Q: The target is a putative PIN family toxin from a toxin-antitoxin system of Candidatus Altarchaeota: MVTVVVDTNLFIAGRFNTQSSSNKILDWVVEGTVSAVYSPQIKDENLFILQKVNPPRDFVDKIFKYYNCPHNTLVRPKKRTSACQDKSDNRYLEAAVEGGADYVISNDHHLLDIGEYCGVKILRPGEFTRKIQRKVVVE

The starting binder is a nanobody: EVQLVESGGGLVQAGGSLRLSCVASGITISDQVMAWYRQPPGNERDWVATILDERIRYADSVKGRFTVSRDNAKNTLYLQMNSLEPEDTATYYCWDLRSQIWGQGTLVTVSS

Predicted starting complex, target first:
């Protein structure tokens, strides 16, 4: 099963555009098509932002399902990195390495400019959705 | 049914302290994302504080003066308010993210 770390901004994009690749990825995690890795710091940030954007009830329910999915993994990274110029974004890389994720999914140029870190590839949401759909069709 | 009931409001002089309670039923508060909001007379509701898994976040206007805590045995969220100022005068509400239920509010009046 493909394993990802999801940048907080995908939750914001999914909240405001149900047709976005970001929202599709959130649905895939909830459905069990992909698994997610997150840290307590990532979860807290996501839930804080969620409450600030006044989400509809069905989106709130989806995000709580996301954090209660048994195929997702909470990690507490012990090793720190400075690979990303934006220090707050290093938490995604740290979680991805600790949890053995295949990808970090983000629209953030600071993360995308890294390209790959310790075997973890960094992709935009649209790139990831096309990659997964193409894999299913070819195989 | 989820219900949140605030209490502990009242009249207090500037510089004083007050502790608000929010008793929950229909949910177990120990793992909930909950918040305190306040509505000054004639104004919109303002965010005060949010309790998360690992931390509590506060609005800048209340940092260092207000403290949020939980008592899981009583299923109660608290807001300890110290060094109160007239600008803290408002109806205070507790709120639960998952249920999106508001309490009925408790009035705090801070006299100069």
């Amino acid at each position: 099963m493909v394993t990802v770390v999801v940048d907080t901004n995908l939750f914001i994009a999914g909240r405001f555009n149900t047709q976005s690749s970001s929202n599709k990825i959130l649905d895939w995690v909830v459905e069990g098509t992909v698994s997610a890795v997150y840290s307590p710091q990532i979860k807290d940030e996501n839930l804080f932002i969620l409450q600030k954007v006044n989400p509809p009830r069905d989106f709130v329910d989806k995000i709580f399902k996301y954090y209660n999915c048994p195929h997702n993994t909470l990690v507490r990274p012990k090793k720190r990195t400075s690979a990303c110029q934006d220090k707050s974004d290093n938490r995604y890389l740290e979680a991805a390495v600790e949890g053995g994720a295949d990808y970090v999914i983000s629209n953030d140029h600071h993360l995308l400019d890294i390209g790959e870190y310790c075997g973890v590839k960094i992709l935009r949401p649209g790139e990831f959705t096309r990659k997964i759909q193409r894999k299913v069709v070819v195989e | 049914e989820v219900q949140l009931v605030e209490s502990g409001g009242g009249l207090v002089q500037a510089g004083g302290s007050l502790r608000l309670s929010c008793v929950a039923s229909g949910i177990t508060i120990s793992d909930q994302v909950m918040a305190w909001y306040r509505q000054p007379p004639g104004n919109e509701r303002d965010w005060v504080a949010t309790i998360l898994d690992e931390r509590i976040r506060y609005a800048d206007s209340v940092k260092g003066r207000f403290t949020v805590s939980r008592d899981n045995a009583k299923n109660t969220l608290y807001l300890q308010m110290n060094s109160l100022e007239p600008e803290d005068t408002a109806t205070y509400y507790c709120w639960d993210l998952r249920s999106q239920i508001w309490g009925q509010g408790t009035l705090v009046t801070v006299s100069s």

Where do they meet?

A: On a mostly helical face of the target. Its charged Lys43, Asp44 and Glu45 lead into Leu47, Phe48, Leu50 and Gln51, followed by a nonpolar patch of Pro55, Val60, Ile63 and Phe64. The binder's CDR2 loop covers the charged end and Phe48, while CDR3 reaches Gln51 and Phe64. Numbering is sequential along each chain. All structures and effects come from comparing computed models, not from measurement.

Q: Each step is compared with the best design so far, the parent sequence. True or false: swapping binder Asp53 to Gly and Arg98 to Phe weakens binding.

A: True, predicted binding becomes far weaker. Asp53 in CDR2 has a salt bridge to target Lys43 and a backbone hydrogen bond to target Asp44, while Arg98 in CDR3 rests on target Phe64. The variant has no reliable placement, and this step cannot separate the swaps.

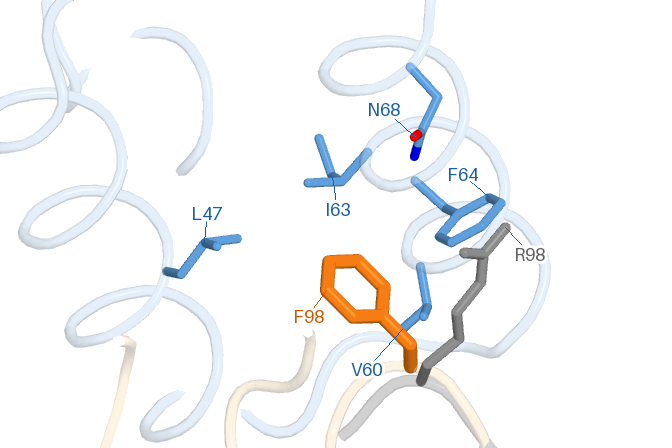
Binder Arg98 to Phe, with the old side chain gray, the new one orange, and target residues including Leu47, Ile63 and Phe64 blue. The close-ups each come from a single predicted structure, whose polar contacts are dashed; the text follows the consensus of the predictions, so the two can differ.

Q: Is the variant with only Asp53 to Gly a poorer binder than the parent sequence?

A: Yes, a far poorer one in the prediction. The contacts with target Lys43 and Asp44 give way to an uncertain pose. Glycine may leave CDR2 too flexible to hold its shape.

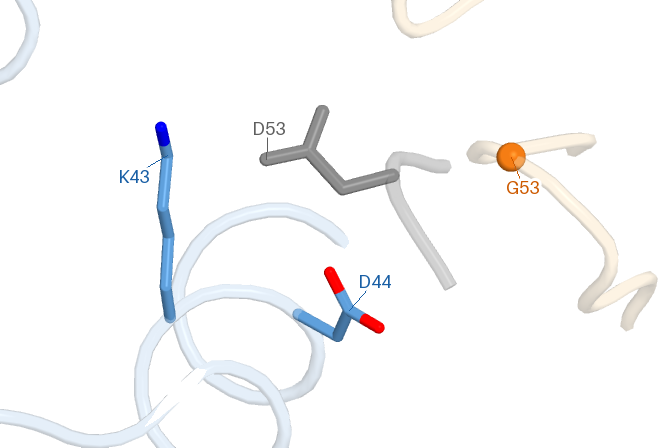
Binder Asp53 to Gly, beside target Lys43 and Asp44.

Q: Suppose the binder carried Arg57 to Tyr and Arg98 to Phe. Would it bind more poorly?

A: Yes, it is predicted to bind much more poorly. Binder Arg57, in CDR2, pairs with target Glu45 and lies against Phe48, while binder Arg98 meets target Phe64. With both replaced, no dependable pose emerges to show why.

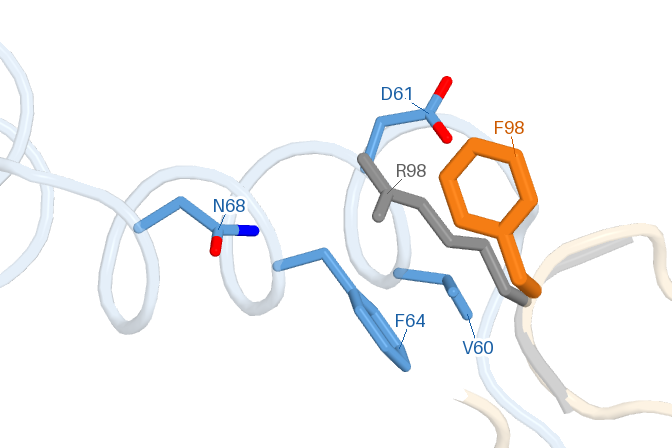
Binder Arg98 to Phe, overlaid on the parent pose near target Val60, Asp61 and Phe64.

Q: How would binding shift if the binder took on Ser30 to Glu and Arg57 to Tyr?

A: Predicted binding would probably not shift, so the parent stays. Position 30 in CDR1 makes no lasting contact either way. Tyr57 loses the salt bridge to target Glu45 but still covers Phe48, and binder Arg55 gains packing and a backbone hydrogen bond with target Asp44. That salt bridge appears dispensable.

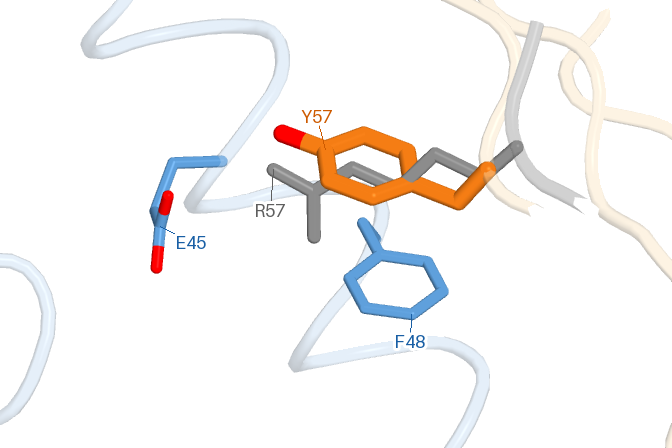
Binder Arg57 to Tyr, beside target Glu45 and Phe48.

Q: True or false: binder Arg57 to His with Leu97 to Val weakens binding.

A: True, modelled binding falls sharply. Leu97 in CDR3 sits against target Gln51 and Phe64, and the variant cannot be placed with confidence. Valine may be too short to reach them, though histidine could also fit target Phe48 less well.

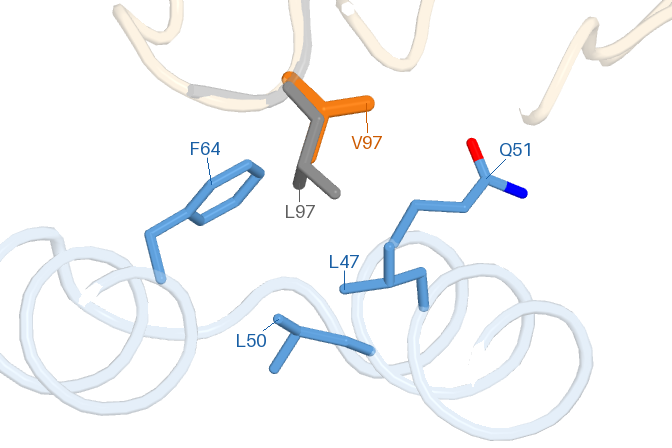
Binder Leu97 to Val, overlaid on the parent pose near target Leu50, Gln51 and Phe64.

Q: Is a binder with Arg57 to Asn and Leu97 to Gln poorer than the parent sequence?

A: Yes, it is expected to be far poorer. Side chains that cover target Phe48 and Phe64 become polar amides, and no clear pose remains. Amides may suit these aromatic surfaces badly, but neither swap is isolated.

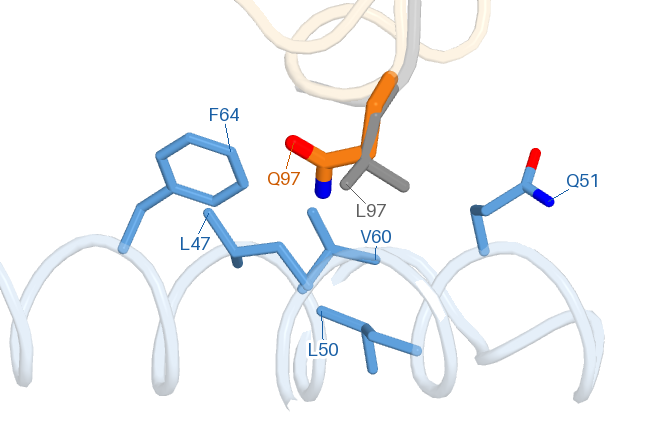
Binder Leu97 to Gln, overlaid on the parent pose near target Leu47, Gln51 and Phe64.

Q: Suppose Leu52 to Gln and Ser99 to Val were present. Would the binder be poorer?

A: Yes, poorer by prediction. Leu52 in CDR2 touches target Asp44, Leu47 and Phe48, whereas glutamine keeps only Asp44. Ser99 in CDR3 has a backbone hydrogen bond to target Arg57, which valine merely grazes. Either loss could matter, despite new framework contacts from binder Tyr37 and Trp47.

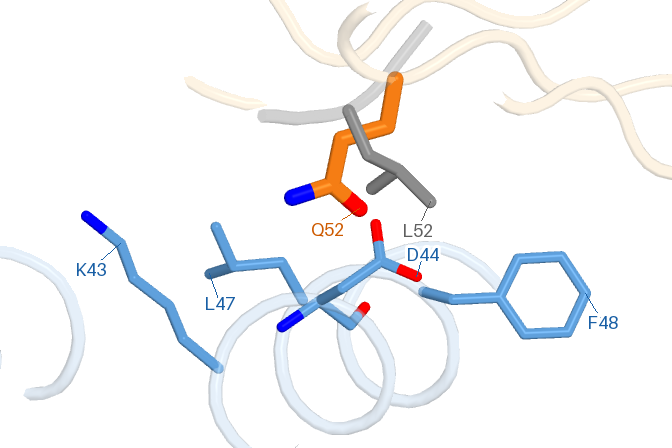
Binder Leu52 to Gln, beside target Asp44, Leu47 and Phe48.

Q: How would binding shift with binder Asp53 to Gly and Arg57 to Ser?

A: It would likely weaken greatly, the predictions say. The side chains that pair with target Lys43 and Glu45 are gone, and the pose is unresolved. The glycine swap does similar damage alone, so serine's share is unknown.

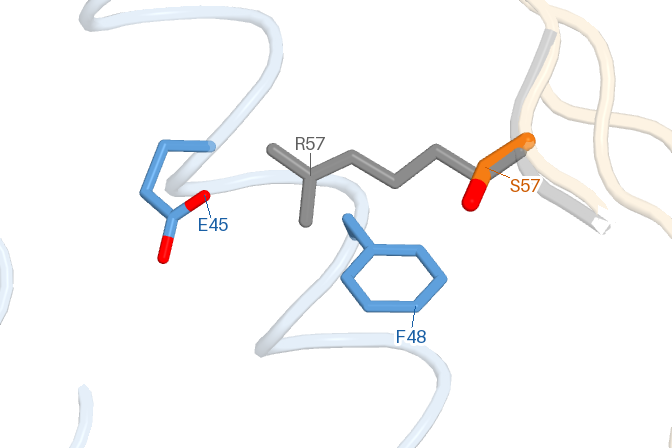
Binder Arg57 to Ser, overlaid on the parent pose near target Glu45 and Phe48.

Q: True or false: Arg98 to Phe alone makes the binder weaker.

A: True, far weaker as modelled. Arginine leans on target Phe64, and with phenylalanine this parent finds no convincing pose. An aromatic ring would seem to suit that neighbor, so the contacts do not explain the result.

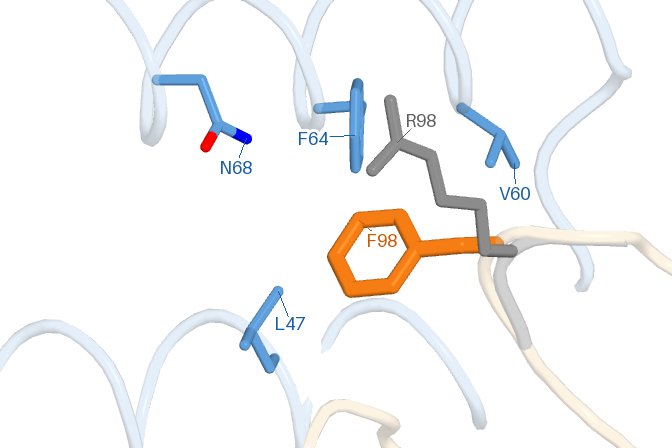
Binder Arg98 to Phe, beside target Leu47, Val60 and Phe64.

Q: Is the variant with Leu52 to Trp and Glu54 to Phe a poorer binder than the parent sequence?

A: Yes, its predicted binding is much poorer. Glu54 in CDR2 touches target Pro40, makes a backbone hydrogen bond with Asp44 and pairs with Arg76. The variant has no trustworthy pose. Losing that charge pair may hurt, or tryptophan may crowd leucine's place against target Leu47 and Phe48.

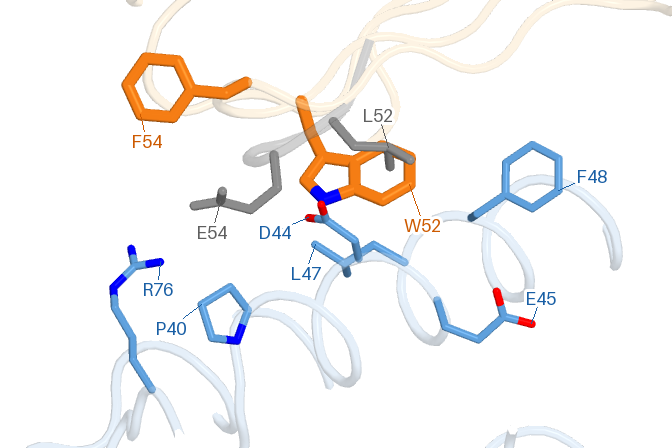
Binder Leu52 to Trp and Glu54 to Phe, overlaid on the parent pose near target Pro40, Asp44, Phe48 and Arg76.

Q: Suppose the binder had Arg98 to Leu. Would it bind more poorly?

A: Yes, computed binding drops steeply. Arginine's contact with target Phe64 again gives way to an uncertain placement. Simply making this position nonpolar does not seem to serve the starting sequence, which is still the parent.

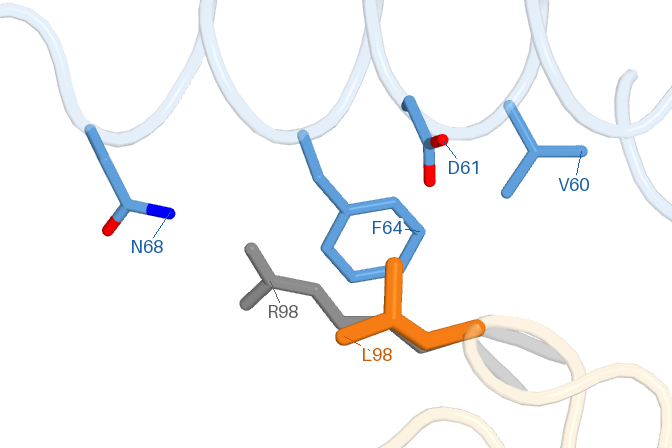
Binder Arg98 to Leu, overlaid on the parent pose near target Val60, Asp61 and Phe64.

Q: How would binding shift if the binder took on Asp53 to Val and Leu97 to Phe?

A: It is predicted to strengthen, and both swaps enter the parent sequence. Phe97 keeps leucine's contacts with target Gln51 and Phe64 and adds Leu50, Pro55 and Val60, plausibly filling the nonpolar patch better. Val53 only brushes target Asp44 and gives up the Lys43 salt bridge, but it also removes a negative charge beside Asp44. Binder Arg55 gains a backbone hydrogen bond to target Asp44, while binder Gln100 loses its bond to target Pro55. Neither swap can take sole credit.

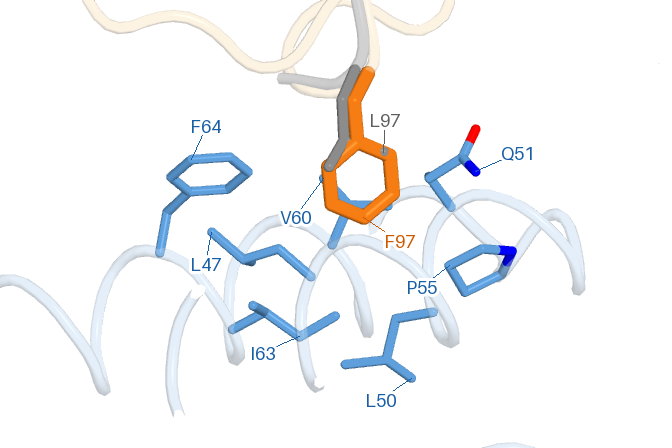
Binder Leu97 to Phe, among target Leu50, Gln51, Pro55, Val60 and Phe64.

Q: True or false: on this parent, binder Arg57 to Tyr with Arg98 to Phe weakens binding.

A: False, predicted binding becomes stronger, and both are kept. Binder Arg57 now touches only target Phe48, as does tyrosine. Phe98 extends from target Phe64 to Leu47 and Ile63 and makes a backbone hydrogen bond to target Arg57, while binder Phe97 trades target Phe64 for Ile63. This same pair fares badly on the starting sequence, so its benefit appears to depend on Val53, Phe97 or both.

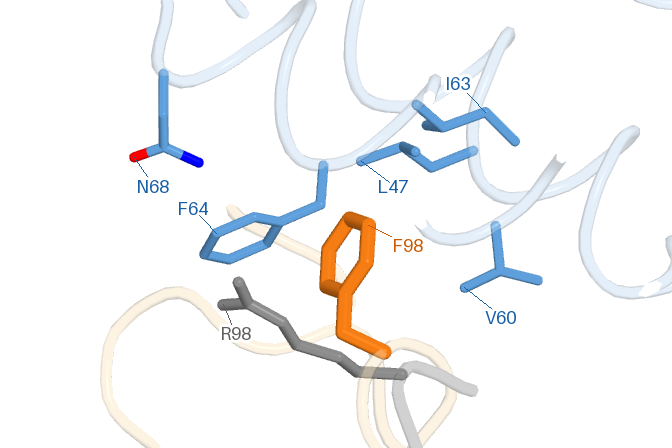
Binder Arg98 to Phe, beside target Leu47, Ile63 and Phe64.

Q: Is the Leu52 to Val variant a poorer binder than the parent sequence?

A: No, it is modelled as a better one and becomes the parent. Valine keeps target Asp44 and Phe48 but lets go of Leu47, which binder Phe98 also leaves. Binder Val33 gains contact with target Gln51, and binder Glu54 comes near the like charge of target Asp44. A smaller nonpolar side chain may let the loops settle, though the contacts do not clearly explain the gain.

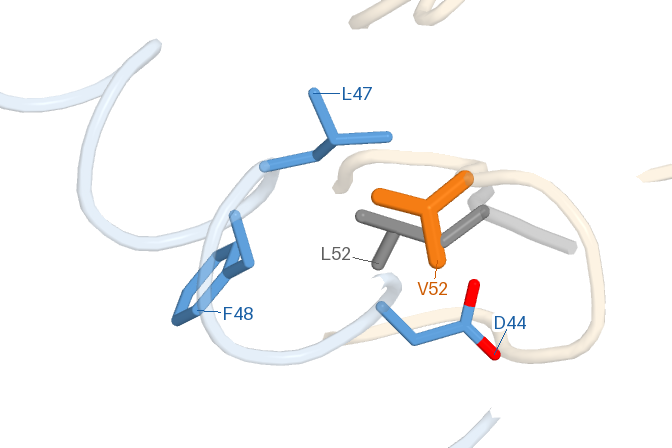
Binder Leu52 to Val, beside target Asp44, Leu47 and Phe48.

Q: Suppose Phe97 to Leu were present. Would the binder become poorer?

A: Yes, it is expected to be poorer. The ring spans target Leu50, Gln51, Pro55, Val60 and Ile63, while leucine reaches only Leu50 and Gln51. Binder Phe98 shifts from target Ile63 to Val60, and binder Tyr37 gains a hydrogen bond to target Gln51. This isolated reversal suggests that the ring's reach matters.

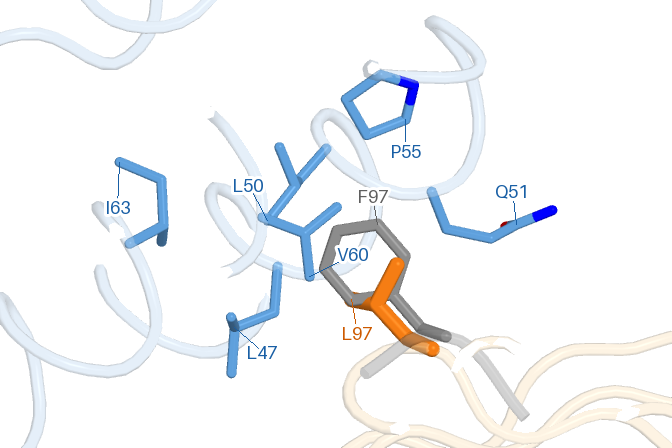
Binder Phe97 to Leu, among target Leu50, Gln51, Pro55, Val60 and Ile63.

Q: How would binding shift with binder Phe97 to Ser?

A: Modelled binding would likely weaken a great deal. The ring's broad contact is replaced by no definite pose. Small, polar serine presumably cannot cover the patch around target Val60.

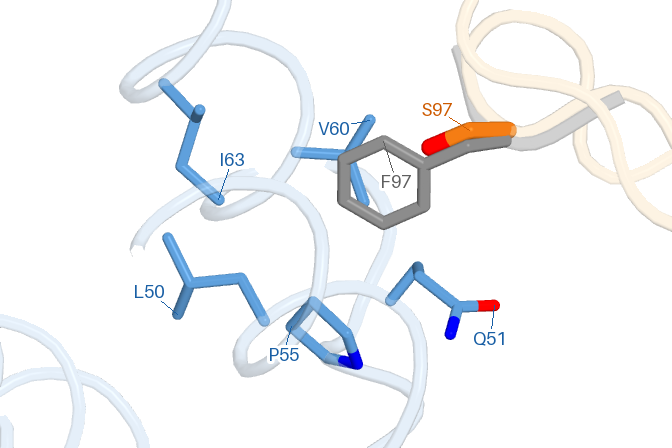
Binder Phe97 to Ser, overlaid on the parent pose near target Leu50, Pro55, Val60 and Ile63.

Q: True or false: Phe98 to Val makes the binder weaker.

A: True, far weaker in the prediction. Valine still touches target Phe64 but loses Ile63 and the backbone hydrogen bond to target Arg57. Binder Phe97 also slips off target Leu50, suggesting that the neighboring rings support each other.

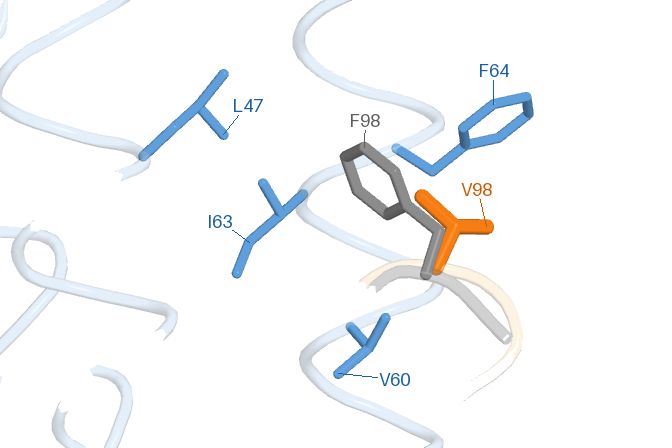
Binder Phe98 to Val, beside target Val60, Ile63 and Phe64.

Q: Which design comes out best overall?

A: The one carrying Leu52 to Val, Asp53 to Val, Arg57 to Tyr, Leu97 to Phe and Arg98 to Phe. It has a confidently modelled interface and is predicted to bind far better than the start: EVQLVESGGGLVQAGGSLRLSCVASGITISDQVMAWYRQPPGNERDWVATIVVERIYYADSVKGRFTVSRDNAKNTLYLQMNSLEPEDTATYYCWDFFSQIWGQGTLVTVSS

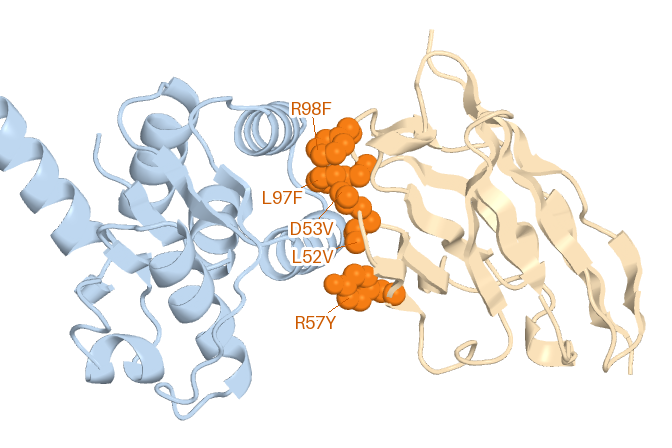
The final complex, with the target pale blue, the binder pale orange, and side chains that differ from the start as orange spheres.

Q: What does this target want from a binder?

A: The predictions favor phenylalanines at binder positions 97 and 98, covering the target's nonpolar patch from Leu50 to Phe64, although Phe98 is favored only in designs already carrying Val53 and Phe97. Around target Phe48, they favor a compact, nonpolar Val52 and accept Tyr57, alongside binder Trp47 and Thr50. Binder Val33, Thr50 and Trp95 meet target Gln51.

The favored design also has backbone hydrogen bonds from binder positions 53 to 55 to target Asp44, and from 98 and 99 to target Arg57. It keeps binder Glu54 paired with target Arg76, while doing without salt bridges to target Lys43 and Glu45.

In the binder, the predictions disfavor glycine at 53, smaller or polar side chains at 97, and leucine or valine at 98. Polar or bulky residues at 52 also look unfavorable, though they appear only alongside other swaps.